The starting design is an antibody Fv against a nucleotidyltransferase from Bacillota. The structures, and every verdict on whether binding rises, falls or holds, come from computation rather than measurement.

Target: MDNREISERINRFVESVIPEYNPEKIVLYGSYAKGTNNENSDIDIAIIVDEVKGSFLEKEARLYKIRRNIDSNIEPILIEKNSDRSGFLNHILSYGQILFSR

Starting design: VH: QVQLQESGPGLVAPSQSLSITCTVSGFPLKYYRVNWVRQPPGKGLEWLGMITADGNTYYNSALKSRLSISKDNSKSQVFLKMNSLHTDDTARYYCARELIYSLAYWGQGTTVTVSS VL: DIVLTQSPASLSASVGETVTITCRASGNINNQLAWYQQKQGKSPQLLVYYRYYLADGVPSRFSGSGSGTQYSLKINSLQPDDFGSYYCQHSDENLSTFGGGTKLEIK

Co-folded model of the target and the binder:
Amino acid sequence: MDNREISERINRFVESVIPEYNPEKIVLYGSYAKGTNNENSDIDIAIIVDEVKGSFLEKEARLYKIRRNIDSNIEPILIEKNSDRSGFLNHILSYGQILFSR
Amino acid sequence: QVQLQESGPGLVAPSQSLSITCTVSGFPLKYYRVNWVRQPPGKGLEWLGMITADGNTYYNSALKSRLSISKDNSKSQVFLKMNSLHTDDTARYYCARELIYSLAYWGQGTTVTVSS
Amino acid sequence: DIVLTQSPASLSASVGETVTITCRASGNINNQLAWYQQKQGKSPQLLVYYRYYLADGVPSRFSGSGSGTQYSLKINSLQPDDFGSYYCQHSDENLSTFGGGTKLEIK
């Protein structure tokens, strides 16, 4: 898959997520952001929101429904920006590629 | 689908103010950043400023004292105002929607001439 | 503030040639660099973003590269439709700036 095909799919996913989640940022991380990806790598995308209202599980499952029509290799994760217990958010922001900023 | 269209005054006298409206469609303005860029005749692109989804504004430091950007999400409009015009403010003025810190969608631009 | 220096300011090349345009940043821009093509009388069109990715509809003979403070746009096998002006652009969370531009003439 060439550069344009991967970036087009990522952009379609990002555009679909924005109006549903009103994210503060969307970040590409993992092997694609580090340049160590191969054809079997997941496309790791973090959706960073201020607060999840309602069921976190349902909101996260909705991201998988959105990616289904775009690219099944997209691996989304939903993060509340003030709930970074493990330091994971700070870690991915240190090297990740910003795909969207509000 | 995504469209932006600038509307401005055409001809303006020096020392007056410039007001340009960017009308957008095909996306909900409240979630996206919109940038303003100008291009004097025969010259390069100059970034003027940006308004965030939440309404925060950022400006080119050289022009900041004369610029104001605002928006009305319900009307899908972004506004640029520039005070104290000089003849070298003659340019084509563009609005553009930002994604991934890049400007993929541009208006056609509107030409503003500042002349006595 | 980041300053972008493009070179060359102008360039003449023949159809079928390969050309490279460069953009130097005054500081680290974290690969947040885009390239635009502008044909006379038209709005700019995004070619490349994040130093590397091709925008939708852009032919694969265009390629972007670079890191740190040095970035390049390469155009393989020039076509008549490629002449015009090219701009690099950096944007961060708050601010943005354009390079001075490169005029590409086919001849």

Numbering runs sequentially along each chain, without an antibody numbering scheme. The Fv spans a helix and a strand of the target. On the helix, heavy Tyr31 covers target Ile18 and Pro19, heavy Tyr32 and Arg97 engage target Glu15, and light CDR-L2 lies near target Asn3 and Ser7. On the strand, heavy CDR-H3 meets target Ile98 and Leu99, while heavy Arg33 and Asp54 hold the final residue, target Arg102. This design is the first reference, and each round is compared with the best so far.

## Round 1

What does light E93L do in CDR-L3?

Result: The modelled interaction gets weaker. Light Glu93 forms a salt bridge with target Lys25, whereas leucine only grazes target Lys25 and Ser101. Losing the charge pair probably explains the cost, and glutamate stays.

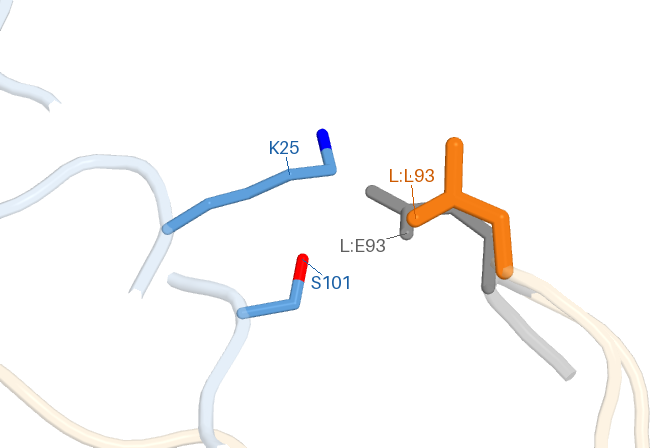
Light E93L beside target Lys25 and Ser101, with the old side chain gray, the new one orange and target residues blue. Here and below, any dashes link polar atoms that lie close in one sampled model; only those that persist from model to model count as bonds in the text.

## Round 2

How does heavy K30T+Y31K fare in CDR-H1?

Result: The pair is predicted to be very damaging and is dropped. Heavy Lys30 has no lasting contact, but heavy Tyr31 rests against target Ile18, Pro19 and Asn22. The variant cannot be placed reliably. Charged lysine may suit that largely nonpolar patch poorly, though neither mutation is isolated.

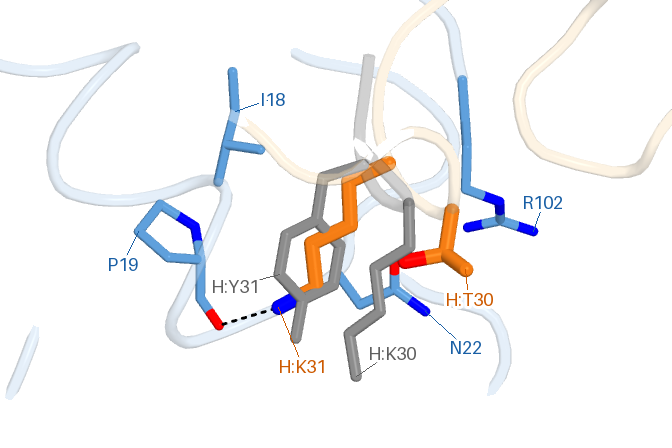
Heavy K30T+Y31K with target Ile18, Pro19, Asn22 and Arg102.

## Round 3

What follows from heavy R97A + light Y49F?

Result: The calculation strongly disfavors them, and both are discarded. Alanine cannot reproduce the salt bridge from heavy Arg97 to target Glu15. Phenylalanine lacks the hydroxyl with which light Tyr49, a framework residue, hydrogen-bonds to target Ser7 and Asn11. No dependable complex emerges, and this round cannot apportion the loss.

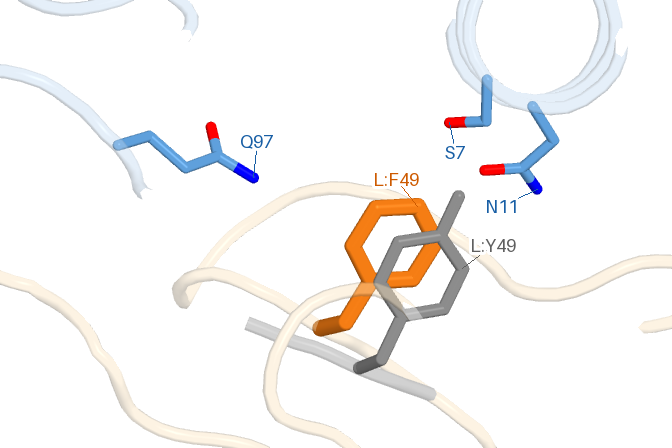
Light Y49F with target Ser7, Asn11 and Gln97.

## Round 4

What is the effect of heavy D54W in CDR-H2?

Result: The modelled interaction gets much weaker, with no clear binding arrangement. Heavy Asp54 lies against target Arg102 and makes a salt bridge with it. Tryptophan removes the negative charge and adds bulk, either of which could be responsible. Aspartate remains.

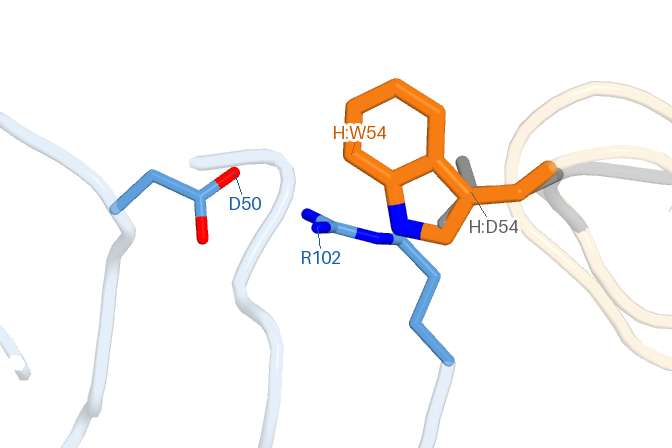
Heavy D54W with target Asp50 and Arg102.

## Round 5

How does CDR-L2 respond to light Y53S?

Result: The mutation is predicted to be tolerated, without displacing the reference. Light Tyr53 leans on target Asn3 and Ser7 and hydrogen-bonds to target Gln97. Serine merely brushes the first two, and light Tyr52 also stops resting on target Asn3. These contacts apparently contribute little overall.

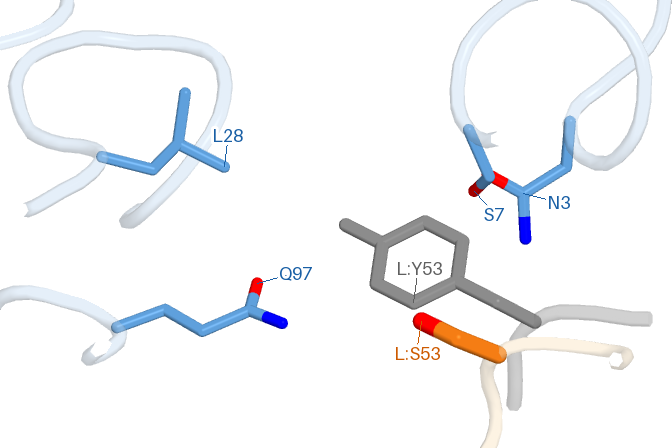
Light Y53S with target Asn3, Ser7, Leu28 and Gln97.

## Round 6

What happens with heavy R33W + light Y49Q?

Result: This combination is strongly disfavored by the calculation and is set aside. In the reference, heavy Arg33 hydrogen-bonds to the backbone of target Ser101 and Arg102, and light Tyr49 bonds to the helix. Rigid tryptophan is unlikely to mimic arginine's reach, but the variant's position is uncertain and either mutation could contribute.

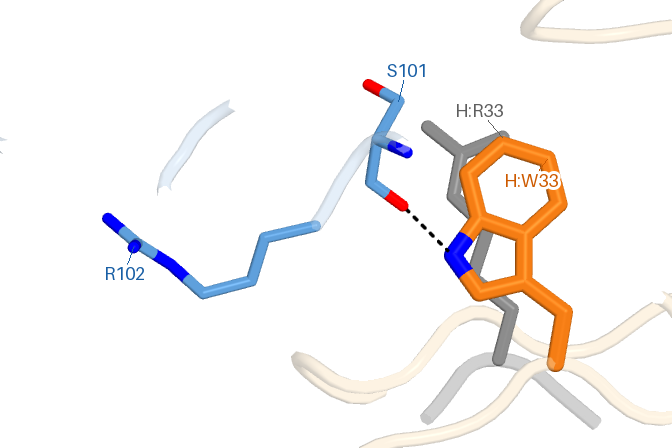
Heavy R33W with target Ser101 and Arg102.

## Round 7

Where does heavy T52D, in CDR-H2, lead?

Result: It is predicted to be damaging, so threonine stays. Both side chains only skim target Arg102, and aspartate gains no salt bridge. Elsewhere, light Tyr53 settles against target Gln97 and light Leu54 against target Arg4. The contacts do not explain the decline.

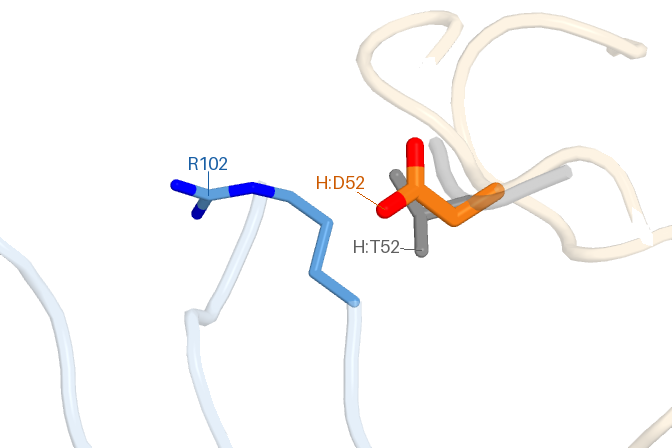
Heavy T52D with target Arg102.

## Round 8

What comes of heavy A53F in CDR-H2?

Result: Predicted binding falls sharply, and alanine is retained. The methyl group of heavy Ala53 sits against target Arg102, while the phenylalanine variant finds no convincing placement. There is probably too little room for a ring.

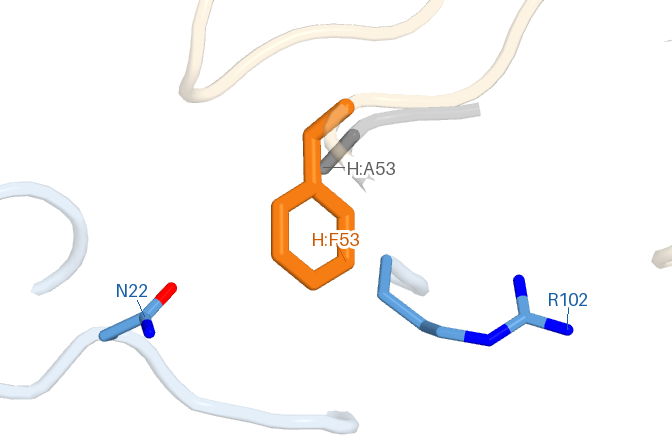
Heavy A53F with target Asn22 and Arg102.

## Round 9

How does heavy R97N perform in CDR-H3?

Result: The calculation strongly disfavors it, leaving the reference unchanged. Short, neutral asparagine cannot replace the salt bridge to target Glu15, and the complex is no longer modelled reliably. This single mutation suggests that losing heavy Arg97 could also account for round 3.

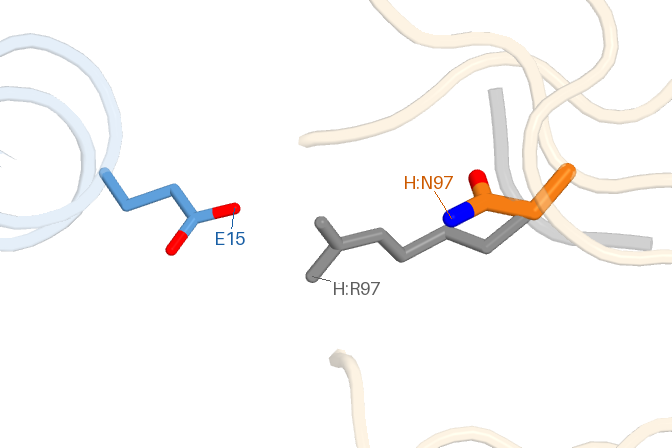
Heavy R97N with target Glu15.

## Round 10

What does heavy Y101L + light Y52N bring?

Result: The pair is predicted to be advantageous and becomes the reference. In CDR-H3, heavy Leu101 keeps tyrosine's contact with target Ile98 but leaves target Ser101. In CDR-L2, light Asn52 preserves the backbone hydrogen bond to target Asn3 without resting against it. Light Tyr49 and Leu54 gain packing on target Ser7 and Arg4, respectively. Smaller side chains may let the Fv settle better, but neither mutation can be credited alone.

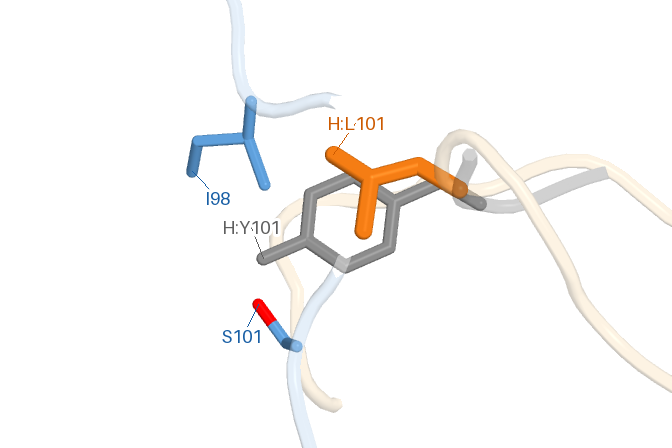
Heavy Y101L with target Ile98 and Ser101.

## Round 11

What is the outcome of heavy A53F + light N52R?

Result: The modelled interaction gets far weaker, and neither is kept. The reference has heavy Ala53 against target Arg102 and light Asn52 bonded to target Asn3; the variant yields no trustworthy arrangement. Heavy A53F was already very costly in round 8, so little can be inferred about light Arg52.

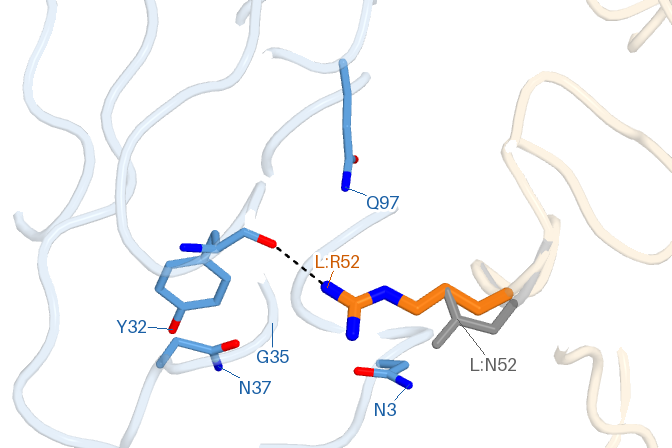
Light N52R with target Asn3, Tyr32, Gly35, Asn37 and Gln97.

## Round 12

How does heavy Y31M + light E93H compare?

Result: The calculation disfavors the pair, and the reference stands. Heavy Met31 still covers target Ile18, Pro19 and Asn22. Light His93 touches target Ile98 but loses glutamate's salt bridge to target Lys25 and its hydrogen bond to target Ser101. Round 1 makes the lost charge a plausible cause, though methionine may share the cost.

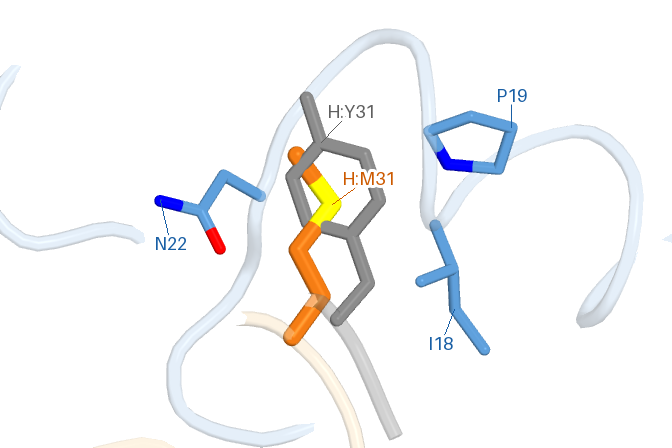
Heavy Y31M with target Ile18, Pro19 and Asn22.

## Round 13

What does light Y49A do in the framework?

Result: Predicted binding is about unchanged, and the reference keeps tyrosine. Light Tyr49 touches and hydrogen-bonds to target Ser7, whereas alanine makes no persistent contact. The side chain seems dispensable here, pointing toward the heavy mutations as the main causes in rounds 3 and 6.

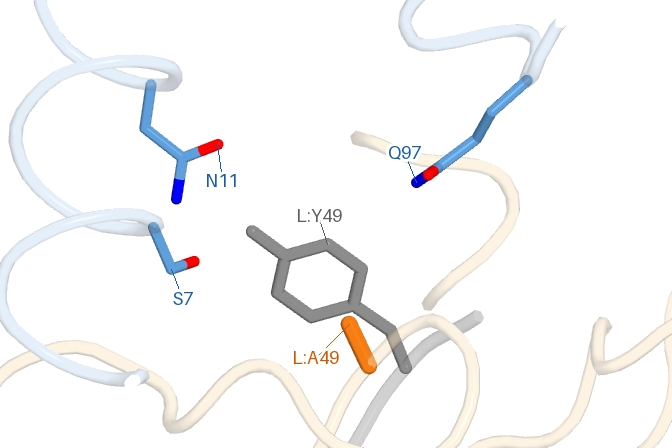
Light Y49A with target Ser7, Asn11 and Gln97.

## Round 14

What happens when CDR-H3 takes heavy I100F?

Result: The modelled interaction gets stronger, and this becomes the reference. Like isoleucine, heavy Phe100 rests on target Leu99 and shares a backbone hydrogen bond with it, but the ring also reaches target Asn11. Heavy Leu99 gains contact with target Phe100. The larger side chain probably fills the space between helix and strand more fully.

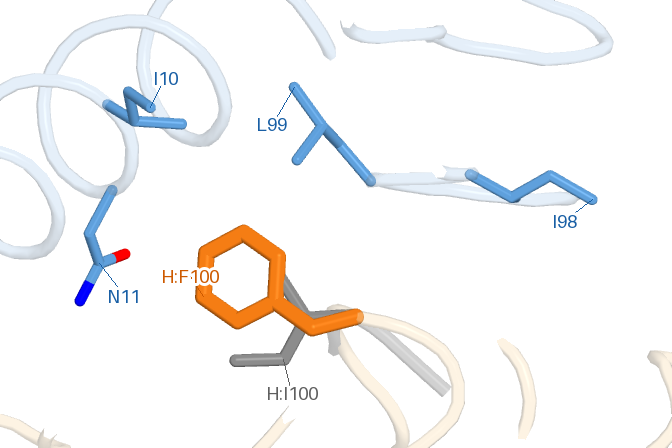
Heavy I100F with target Ile10, Asn11, Ile98 and Leu99.

## Round 15

And what of heavy L101F, next door?

Result: It is predicted to be damaging, so leucine stays. Both residues touch target Ile98, but the surroundings shift. Heavy Phe100 gains target Val14, and light Tyr53 bonds to target Gln97. Meanwhile heavy Tyr32 loses target Phe100, light Glu93 loses target Ile98, and light Tyr49 loses its bond to target Ser7. A ring here may disturb the fit, consistent with tyrosine's replacement in round 10.

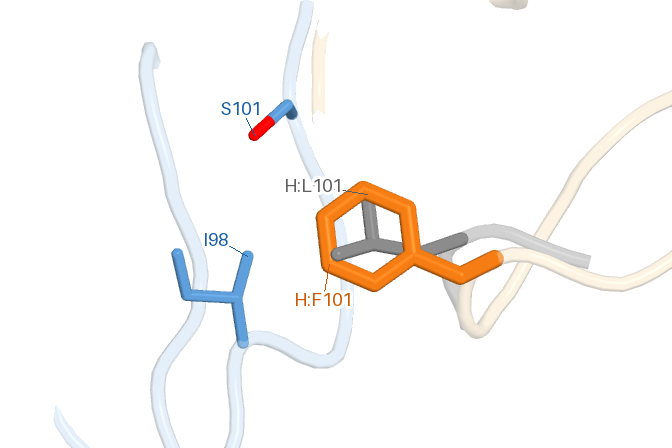
Heavy L101F with target Ile98 and Ser101.

## Round 16

What does heavy R33I do in CDR-H1?

Result: The calculation strongly disfavors it and gives no settled complex, so arginine stays. Heavy Arg33 lies along target Ser101 and Arg102, hydrogen-bonding to their backbone and the serine side chain. Isoleucine's side chain cannot make these bonds. Their loss probably matters in round 6 too.

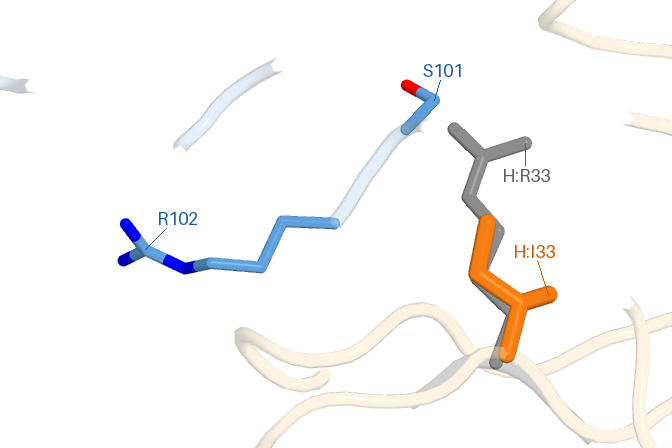
Heavy R33I, superimposed on the reference's pose, with target Ser101 and Arg102.

## The final design

The best design, from round 14, carries heavy I100F+Y101L and light Y52N. It is predicted to bind far better than the start, with a confidently modelled interface.

Final design: VH: QVQLQESGPGLVAPSQSLSITCTVSGFPLKYYRVNWVRQPPGKGLEWLGMITADGNTYYNSALKSRLSISKDNSKSQVFLKMNSLHTDDTARYYCARELFLSLAYWGQGTTVTVSS VL: DIVLTQSPASLSASVGETVTITCRASGNINNQLAWYQQKQGKSPQLLVYYRNYLADGVPSRFSGSGSGTQYSLKINSLQPDDFGSYYCQHSDENLSTFGGGTKLEIK

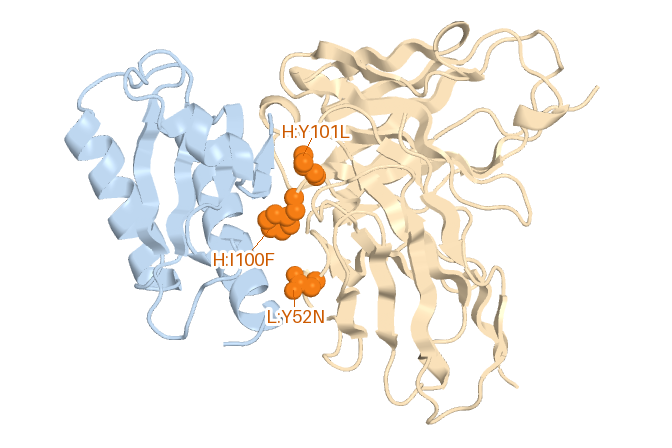
The final complex, with the target pale blue, the binder pale orange and side chains that differ from the start as orange spheres.

## What the target wants

The predictions favor preserving the polar anchors: heavy Arg97 against target Glu15, heavy Arg33 along target Ser101 and Arg102, heavy Asp54 beside target Arg102, and light Glu93 opposite target Lys25.

For packing, they favor phenylalanine at heavy 100, between target Asn11 and Leu99, and leucine over phenylalanine at heavy 101, against target Ile98. Heavy Tyr31 over target Ile18 and Pro19, and light Asn52 beside target Asn3, belong to the best design, though neither position is varied alone. Light 49 and 53 each tolerate a small residue.

The predictions argue against neutralizing the anchors, placing aspartate at heavy 52, or putting bulky rings at heavy 53 and 54, beside target Arg102.